Researcher: How does a nanobody grip a stretch of beta sheet and adjoining loops where charged side chains lie among hydrophobic ones? The target is a bacterial MaoC-like domain-containing protein.

Target sequence: MTAETLAVGSQLPEHRFGPIDAAAVRCYAEASGDANPIHVDAGAAKAIGLDGPIVQGMLLMGLVDSALAAWLPQARCDKLSSRFALPVAVGSPVTVAARVVRLDSPEGRRRVTLRIFVRDGADKVVALAEAVLTG

Starting nanobody: QVQLVESGGGLVQAGGSLRLSCAASGSDPIILEEGWYRQAPGKQRELVATISMIGATNYADSVKGRFTISRDNAKNTVYLQMNSLKPEDTAVYYCRHEVLEGSYEYDYWGQGTQVTVSS

Modeller: It has to cover the nonpolar groups while finding partners for the polar ones it buries. All structures and outcomes here are predictions, with no affinity measurements behind them. Numbering is sequential along each chain, not by an antibody scheme. Each variant is compared with the parent, the best design so far.

Researcher: Would E105->M, in the binder's CDR3, make binding worse or better?

Modeller: Far worse, by prediction. E105 forms salt bridges with target R99 and R115 and rests against F117. The variant has no reliable placement, probably because methionine cannot pair with those arginines.

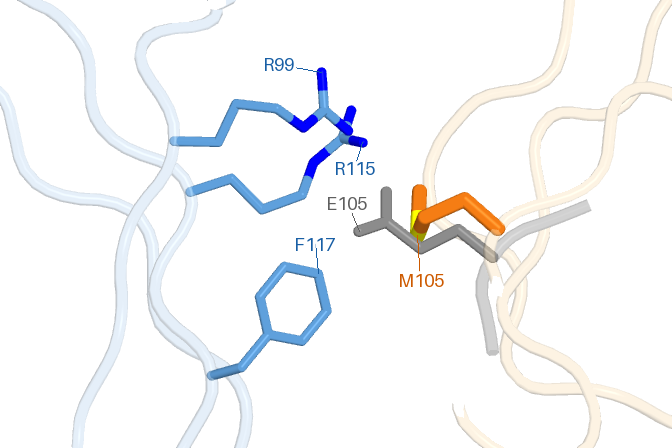
E105->M overlaid on the parent's pose near R99, R115 and F117, with the old side chain gray, the new one orange and target residues blue. Each close-up shows one of several predicted models, with close polar atoms joined by dashes; the description keeps to bonds found in a majority of the models.

Researcher: Suppose M53->K is introduced in CDR2. What happens?

Modeller: Predicted binding weakens sharply. M53 lies against target L128, while the lysine variant finds no convincing pose. A charge is probably costly beside that leucine.

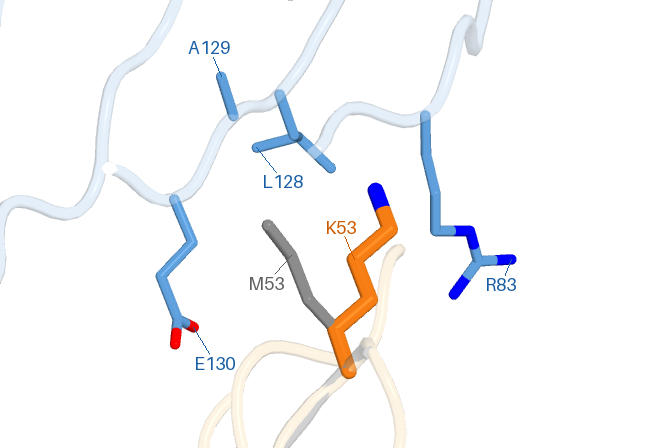
M53->K overlaid on the parent's pose near target R83, L128, A129 and E130.

Researcher: How does L32->Q, in CDR1, fare against the parent?

Modeller: Much worse in the model. L32 covers target R115, F117 and L128, and with glutamine the docking becomes uncertain. A polar amide seems a poor fit for this largely hydrophobic patch.

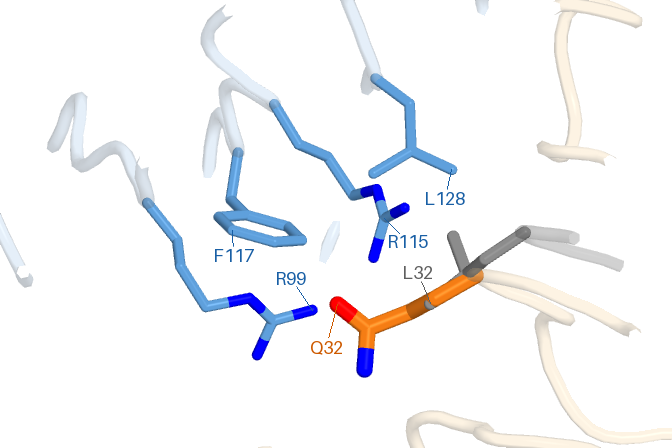
L32->Q with target R99, R115, F117 and L128.

Researcher: Would E33->Y, next door, hurt or help?

Modeller: It is predicted to hurt badly. E33 only grazes target R115, yet the variant has no dependable pose. Lost charge or added bulk could matter, but so faint a contact cannot settle it.

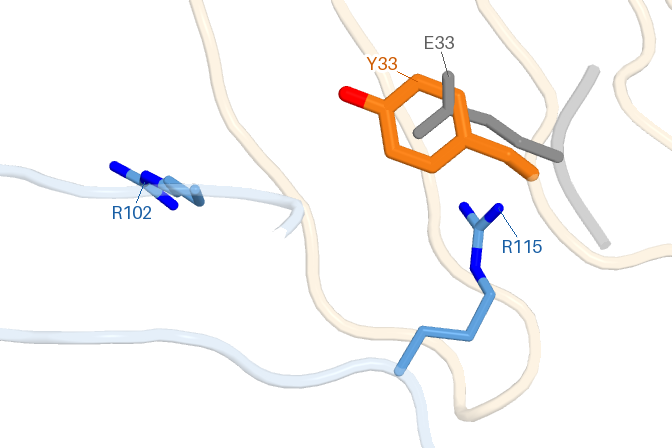
E33->Y with target R102 and R115.

Researcher: Suppose the binder has L32->V instead?

Modeller: Probably little change, so the parent stays. Valine keeps target R115 and L128 but loses F117. Binder E105 gives up its bridge to R99, while binder I30, L100 and S103 pick up target A85, L128 and K124, respectively. Nonpolar character may matter more than length at 32.

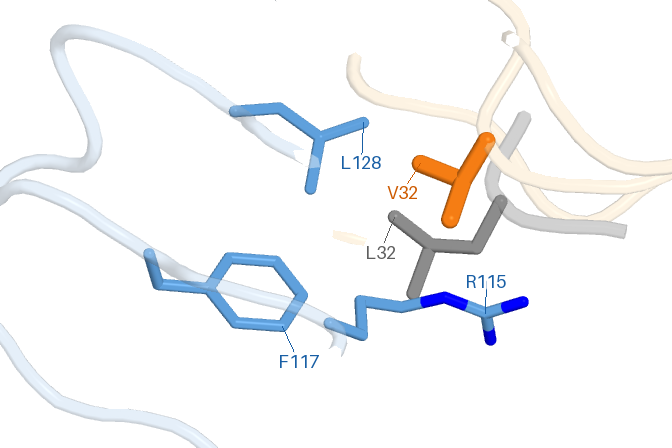
L32->V with target R115, F117 and L128.

Researcher: How does S103->W, in CDR3, compare?

Modeller: Its predicted binding is far worse. S103 hydrogen-bonds through its backbone to target R119, and also bonds to the backbone of D123. With tryptophan no clear pose emerges, perhaps because the ring crowds that target loop.

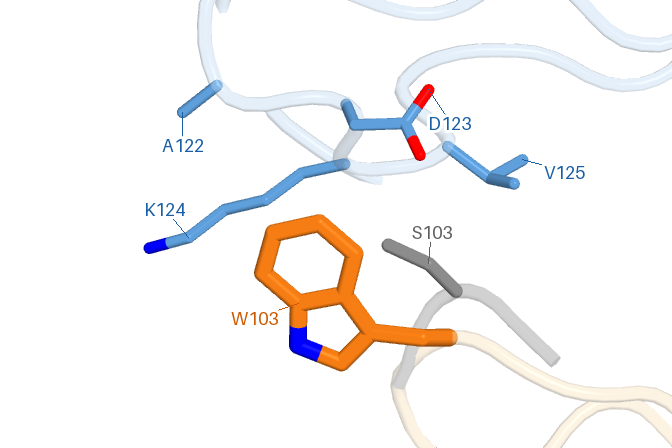
S103->W with target A122, D123, K124 and V125.

Researcher: Would I54->V, in CDR2, be worse or better?

Modeller: Better, as computed, and it becomes the parent. Both residues sit against target S81 and E130, so the contacts don't explain the gain. The shorter side chain may settle more easily on the sheet.

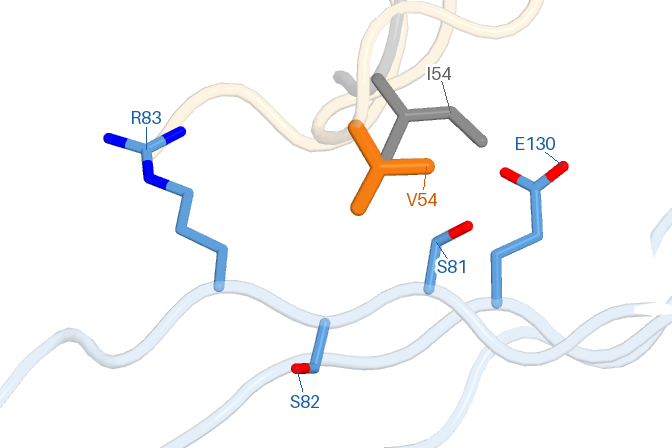
I54->V with target S81, S82, R83 and E130.

Researcher: What happens if S52->K is added in the same loop?

Modeller: Binding is expected to fall steeply. S52 hydrogen-bonds to target E130. Lysine could in principle pair with that glutamate, but the variant has no trustworthy pose, suggesting that space is tight.

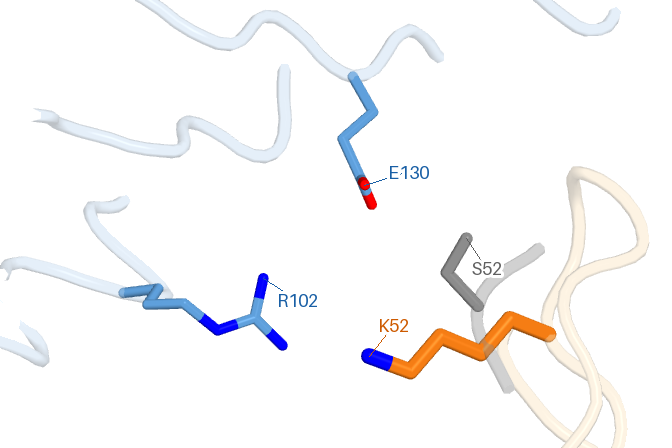
S52->K with target R102 and E130.

Researcher: And how does S103->N fare?

Modeller: Far better by prediction, and it joins V54 in the parent. In the outgoing parent, S103 only brushes target R119 and D123. Asparagine hydrogen-bonds to the backbone of D123 and V125 and nestles against K124 and V125. Its amide can both donate and accept, which probably suits exposed backbone.

Elsewhere, binder I30 gains target R83, and M53 gains S81 and S82. That comes despite losing the L32 contact with target F117 and the salt bridges from binder E33 to R115 and E98 to R99.

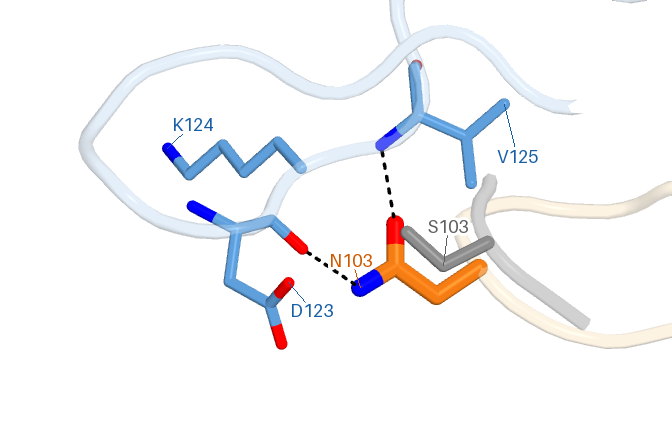
S103->N with target D123, K124 and V125, the old binder overlaid on the new pose.

Researcher: Would N103->F weaken or strengthen binding?

Modeller: Weaken it greatly, the model says. Phenylalanine touches target D123, but its ring cannot replace asparagine's hydrogen bonds. Binder I30 also leaves target R83 and A85, and M53 leaves S81.

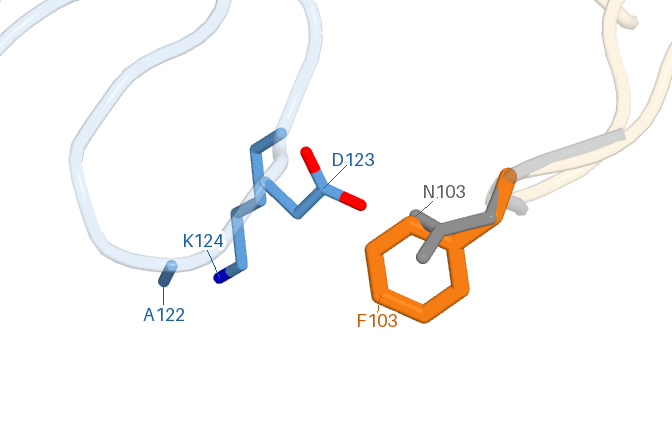
N103->F with target A122, D123 and K124, the old binder overlaid on the new pose.

Researcher: Suppose I30->M goes into CDR1?

Modeller: A large loss is predicted. I30 lies against target R83 and A85, whereas methionine keeps A85 and trades R83 for L128. Binder M53 loses target S81 and S82, and V54 loses K79. Isoleucine's branched shape may help seat the neighbouring loop.

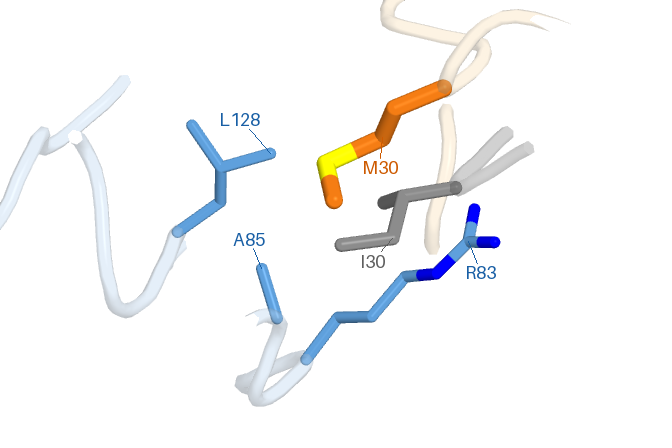
I30->M with target R83, A85 and L128.

Researcher: How does N103->D compare with the parent?

Modeller: Far worse in the prediction. Aspartate gains a salt bridge to target K124 but loses the bonds to the D123 and V125 backbone. The shape is similar, so the charge or missing amide donor is the likely cause. Binder I30 and M53 shed contacts too.

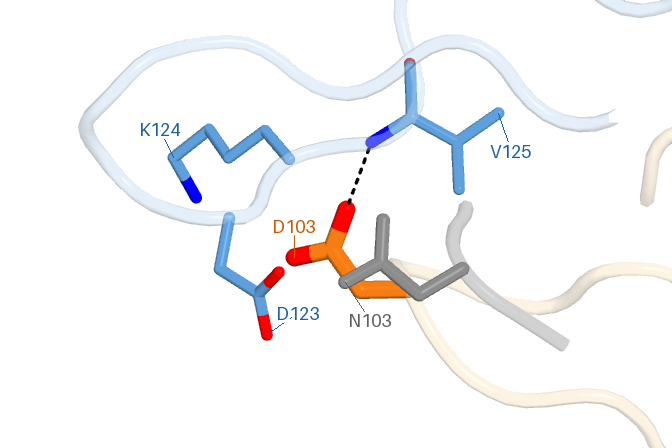
N103->D with target D123, K124 and V125.

Researcher: Would M53->F make things worse or better?

Modeller: Worse, as modelled. M53 now spreads across target S81, S82, R83, L128, A129 and E130, and phenylalanine keeps only R83, L128 and A129. A rigid ring probably follows this surface less well than a flexible chain.

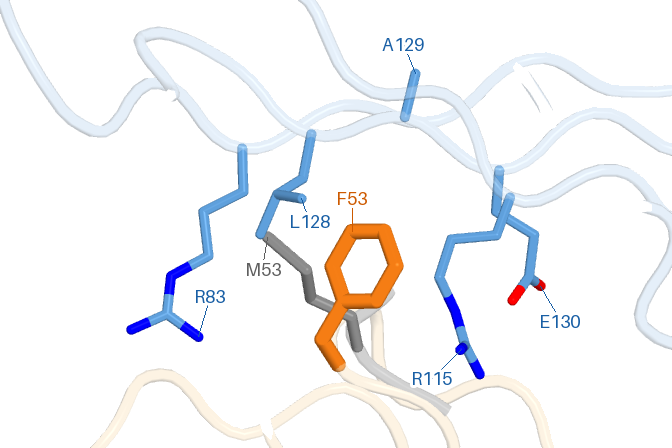
M53->F with target R83, R115, L128, A129 and E130, the old binder overlaid on the new pose.

Researcher: Suppose Y106->V is made in CDR3. What follows?

Modeller: Binding likely improves, and the change joins V54 and N103 in the parent. Neither residue makes lasting contact with the target, so the interface offers no explanation. An effect on the loop's shape is possible.

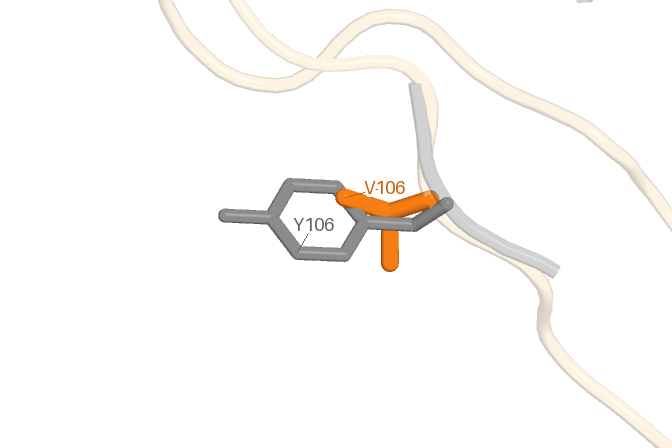
Y106->V, with no target residue close enough to draw.

Researcher: How does S52->P fare?

Modeller: Much worse, by prediction. Proline lacks the hydroxyl that can bond to target E130 and may distort CDR2, and the variant has no credible placement. Together with lysine, this suggests a need for something small and polar.

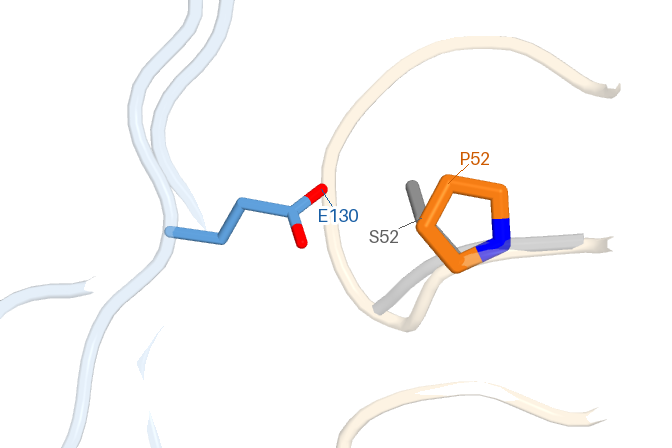
S52->P overlaid on the parent's pose near target E130.

Researcher: Would I30->R hinder or help?

Modeller: It is expected to hinder severely. Arginine gives up target R83 and A85 and finds no stable partner, while binder M53 loses S81, S82 and E130. Repulsion from R83 may contribute, though neutral methionine also does poorly, so shape probably matters.

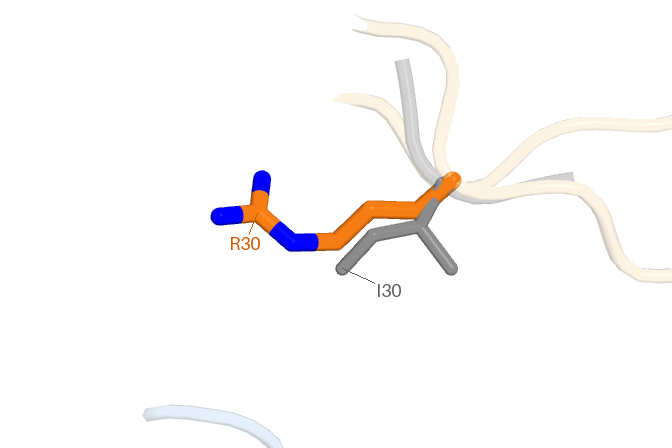
I30->R, the old binder overlaid on the new pose, with no target residue close enough to draw.

Researcher: What if the binder carries N103->V?

Modeller: Predicted binding drops a long way. Valine only skims target R119 and D123, and asparagine's hydrogen bonds are gone, so modest size seems insufficient. Binder E98 regains its bridge to target R99, as in several other weaker variants, without rescuing the design.

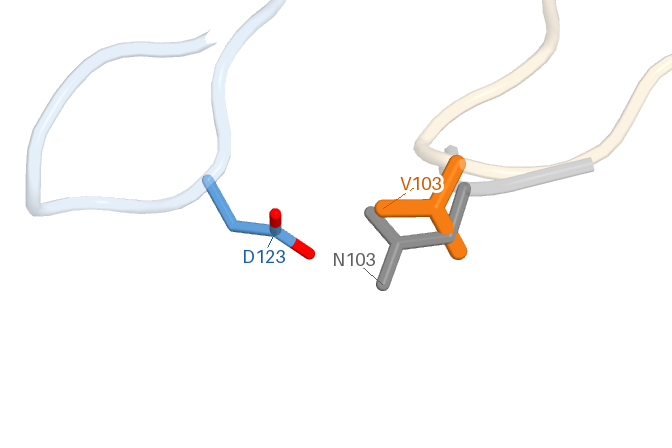
N103->V with target D123, the old binder overlaid on the new pose.

Researcher: How does N103->D fare now that the parent has V106?

Modeller: Again far worse in the model. Here aspartate touches target K124 and keeps a hydrogen bond to the V125 backbone, but loses the one to D123. Binder V54 also loses its backbone bond to target E130, and M53 slips off S81 and S82. This again points to the neutral amide.

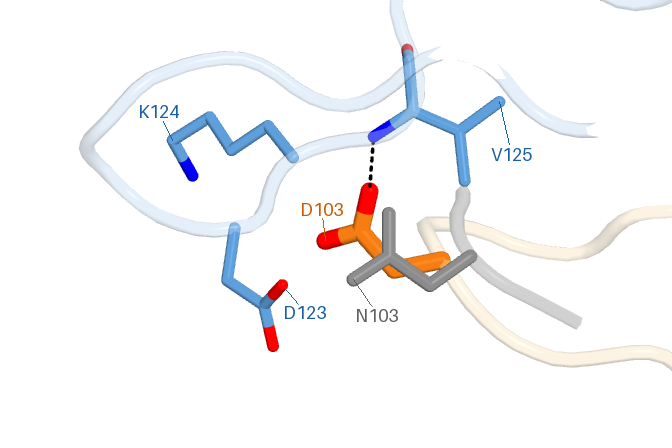
N103->D in the V106 parent, with target D123, K124 and V125.

Researcher: Which design is best overall?

Modeller: The one carrying I54->V, S103->N and Y106->V, predicted to bind far better than the start, with a confidently modelled interface.

Its sequence: QVQLVESGGGLVQAGGSLRLSCAASGSDPIILEEGWYRQAPGKQRELVATISMVGATNYADSVKGRFTISRDNAKNTVYLQMNSLKPEDTAVYYCRHEVLEGNYEVDYWGQGTQVTVSS

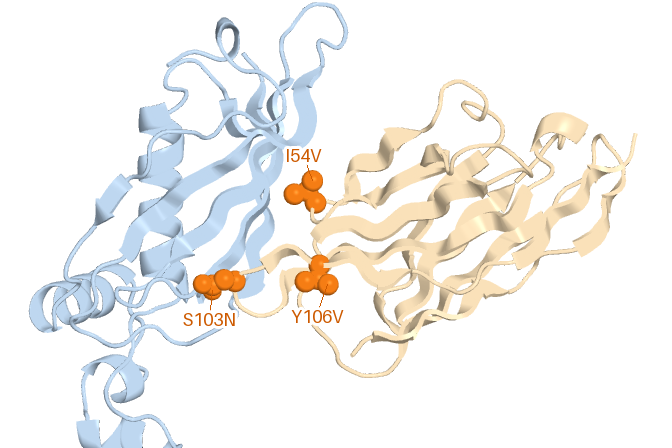
The final complex, target pale blue and binder pale orange, with side chains that differ from the start as orange spheres.

Researcher: So what does this target want from a binder?

Modeller: The predictions favor nonpolar side chains of particular shapes over the sheet: isoleucine at binder 30 against target R83 and A85, leucine or valine at 32 against R115 and L128, flexible methionine at 53 across the strands, and compact valine at 54 by K79, S81 and E130. Binder L100 also covers L128.

Among polar contacts, they favor binder S52 bonding to target E130, E105 pairing with R99 and R115, and N103 bonding to the backbone of D123 and V125. Binder E98 also pairs with R115. They prefer glutamate to tyrosine at 33 and valine to tyrosine at 106, for unclear reasons.

They disfavor positive charge at binder 30, 52 or 53, methionine at 30 or 105, glutamine at 32, proline at 52, phenylalanine at 53, and aromatic, aliphatic or acidic replacements for N103.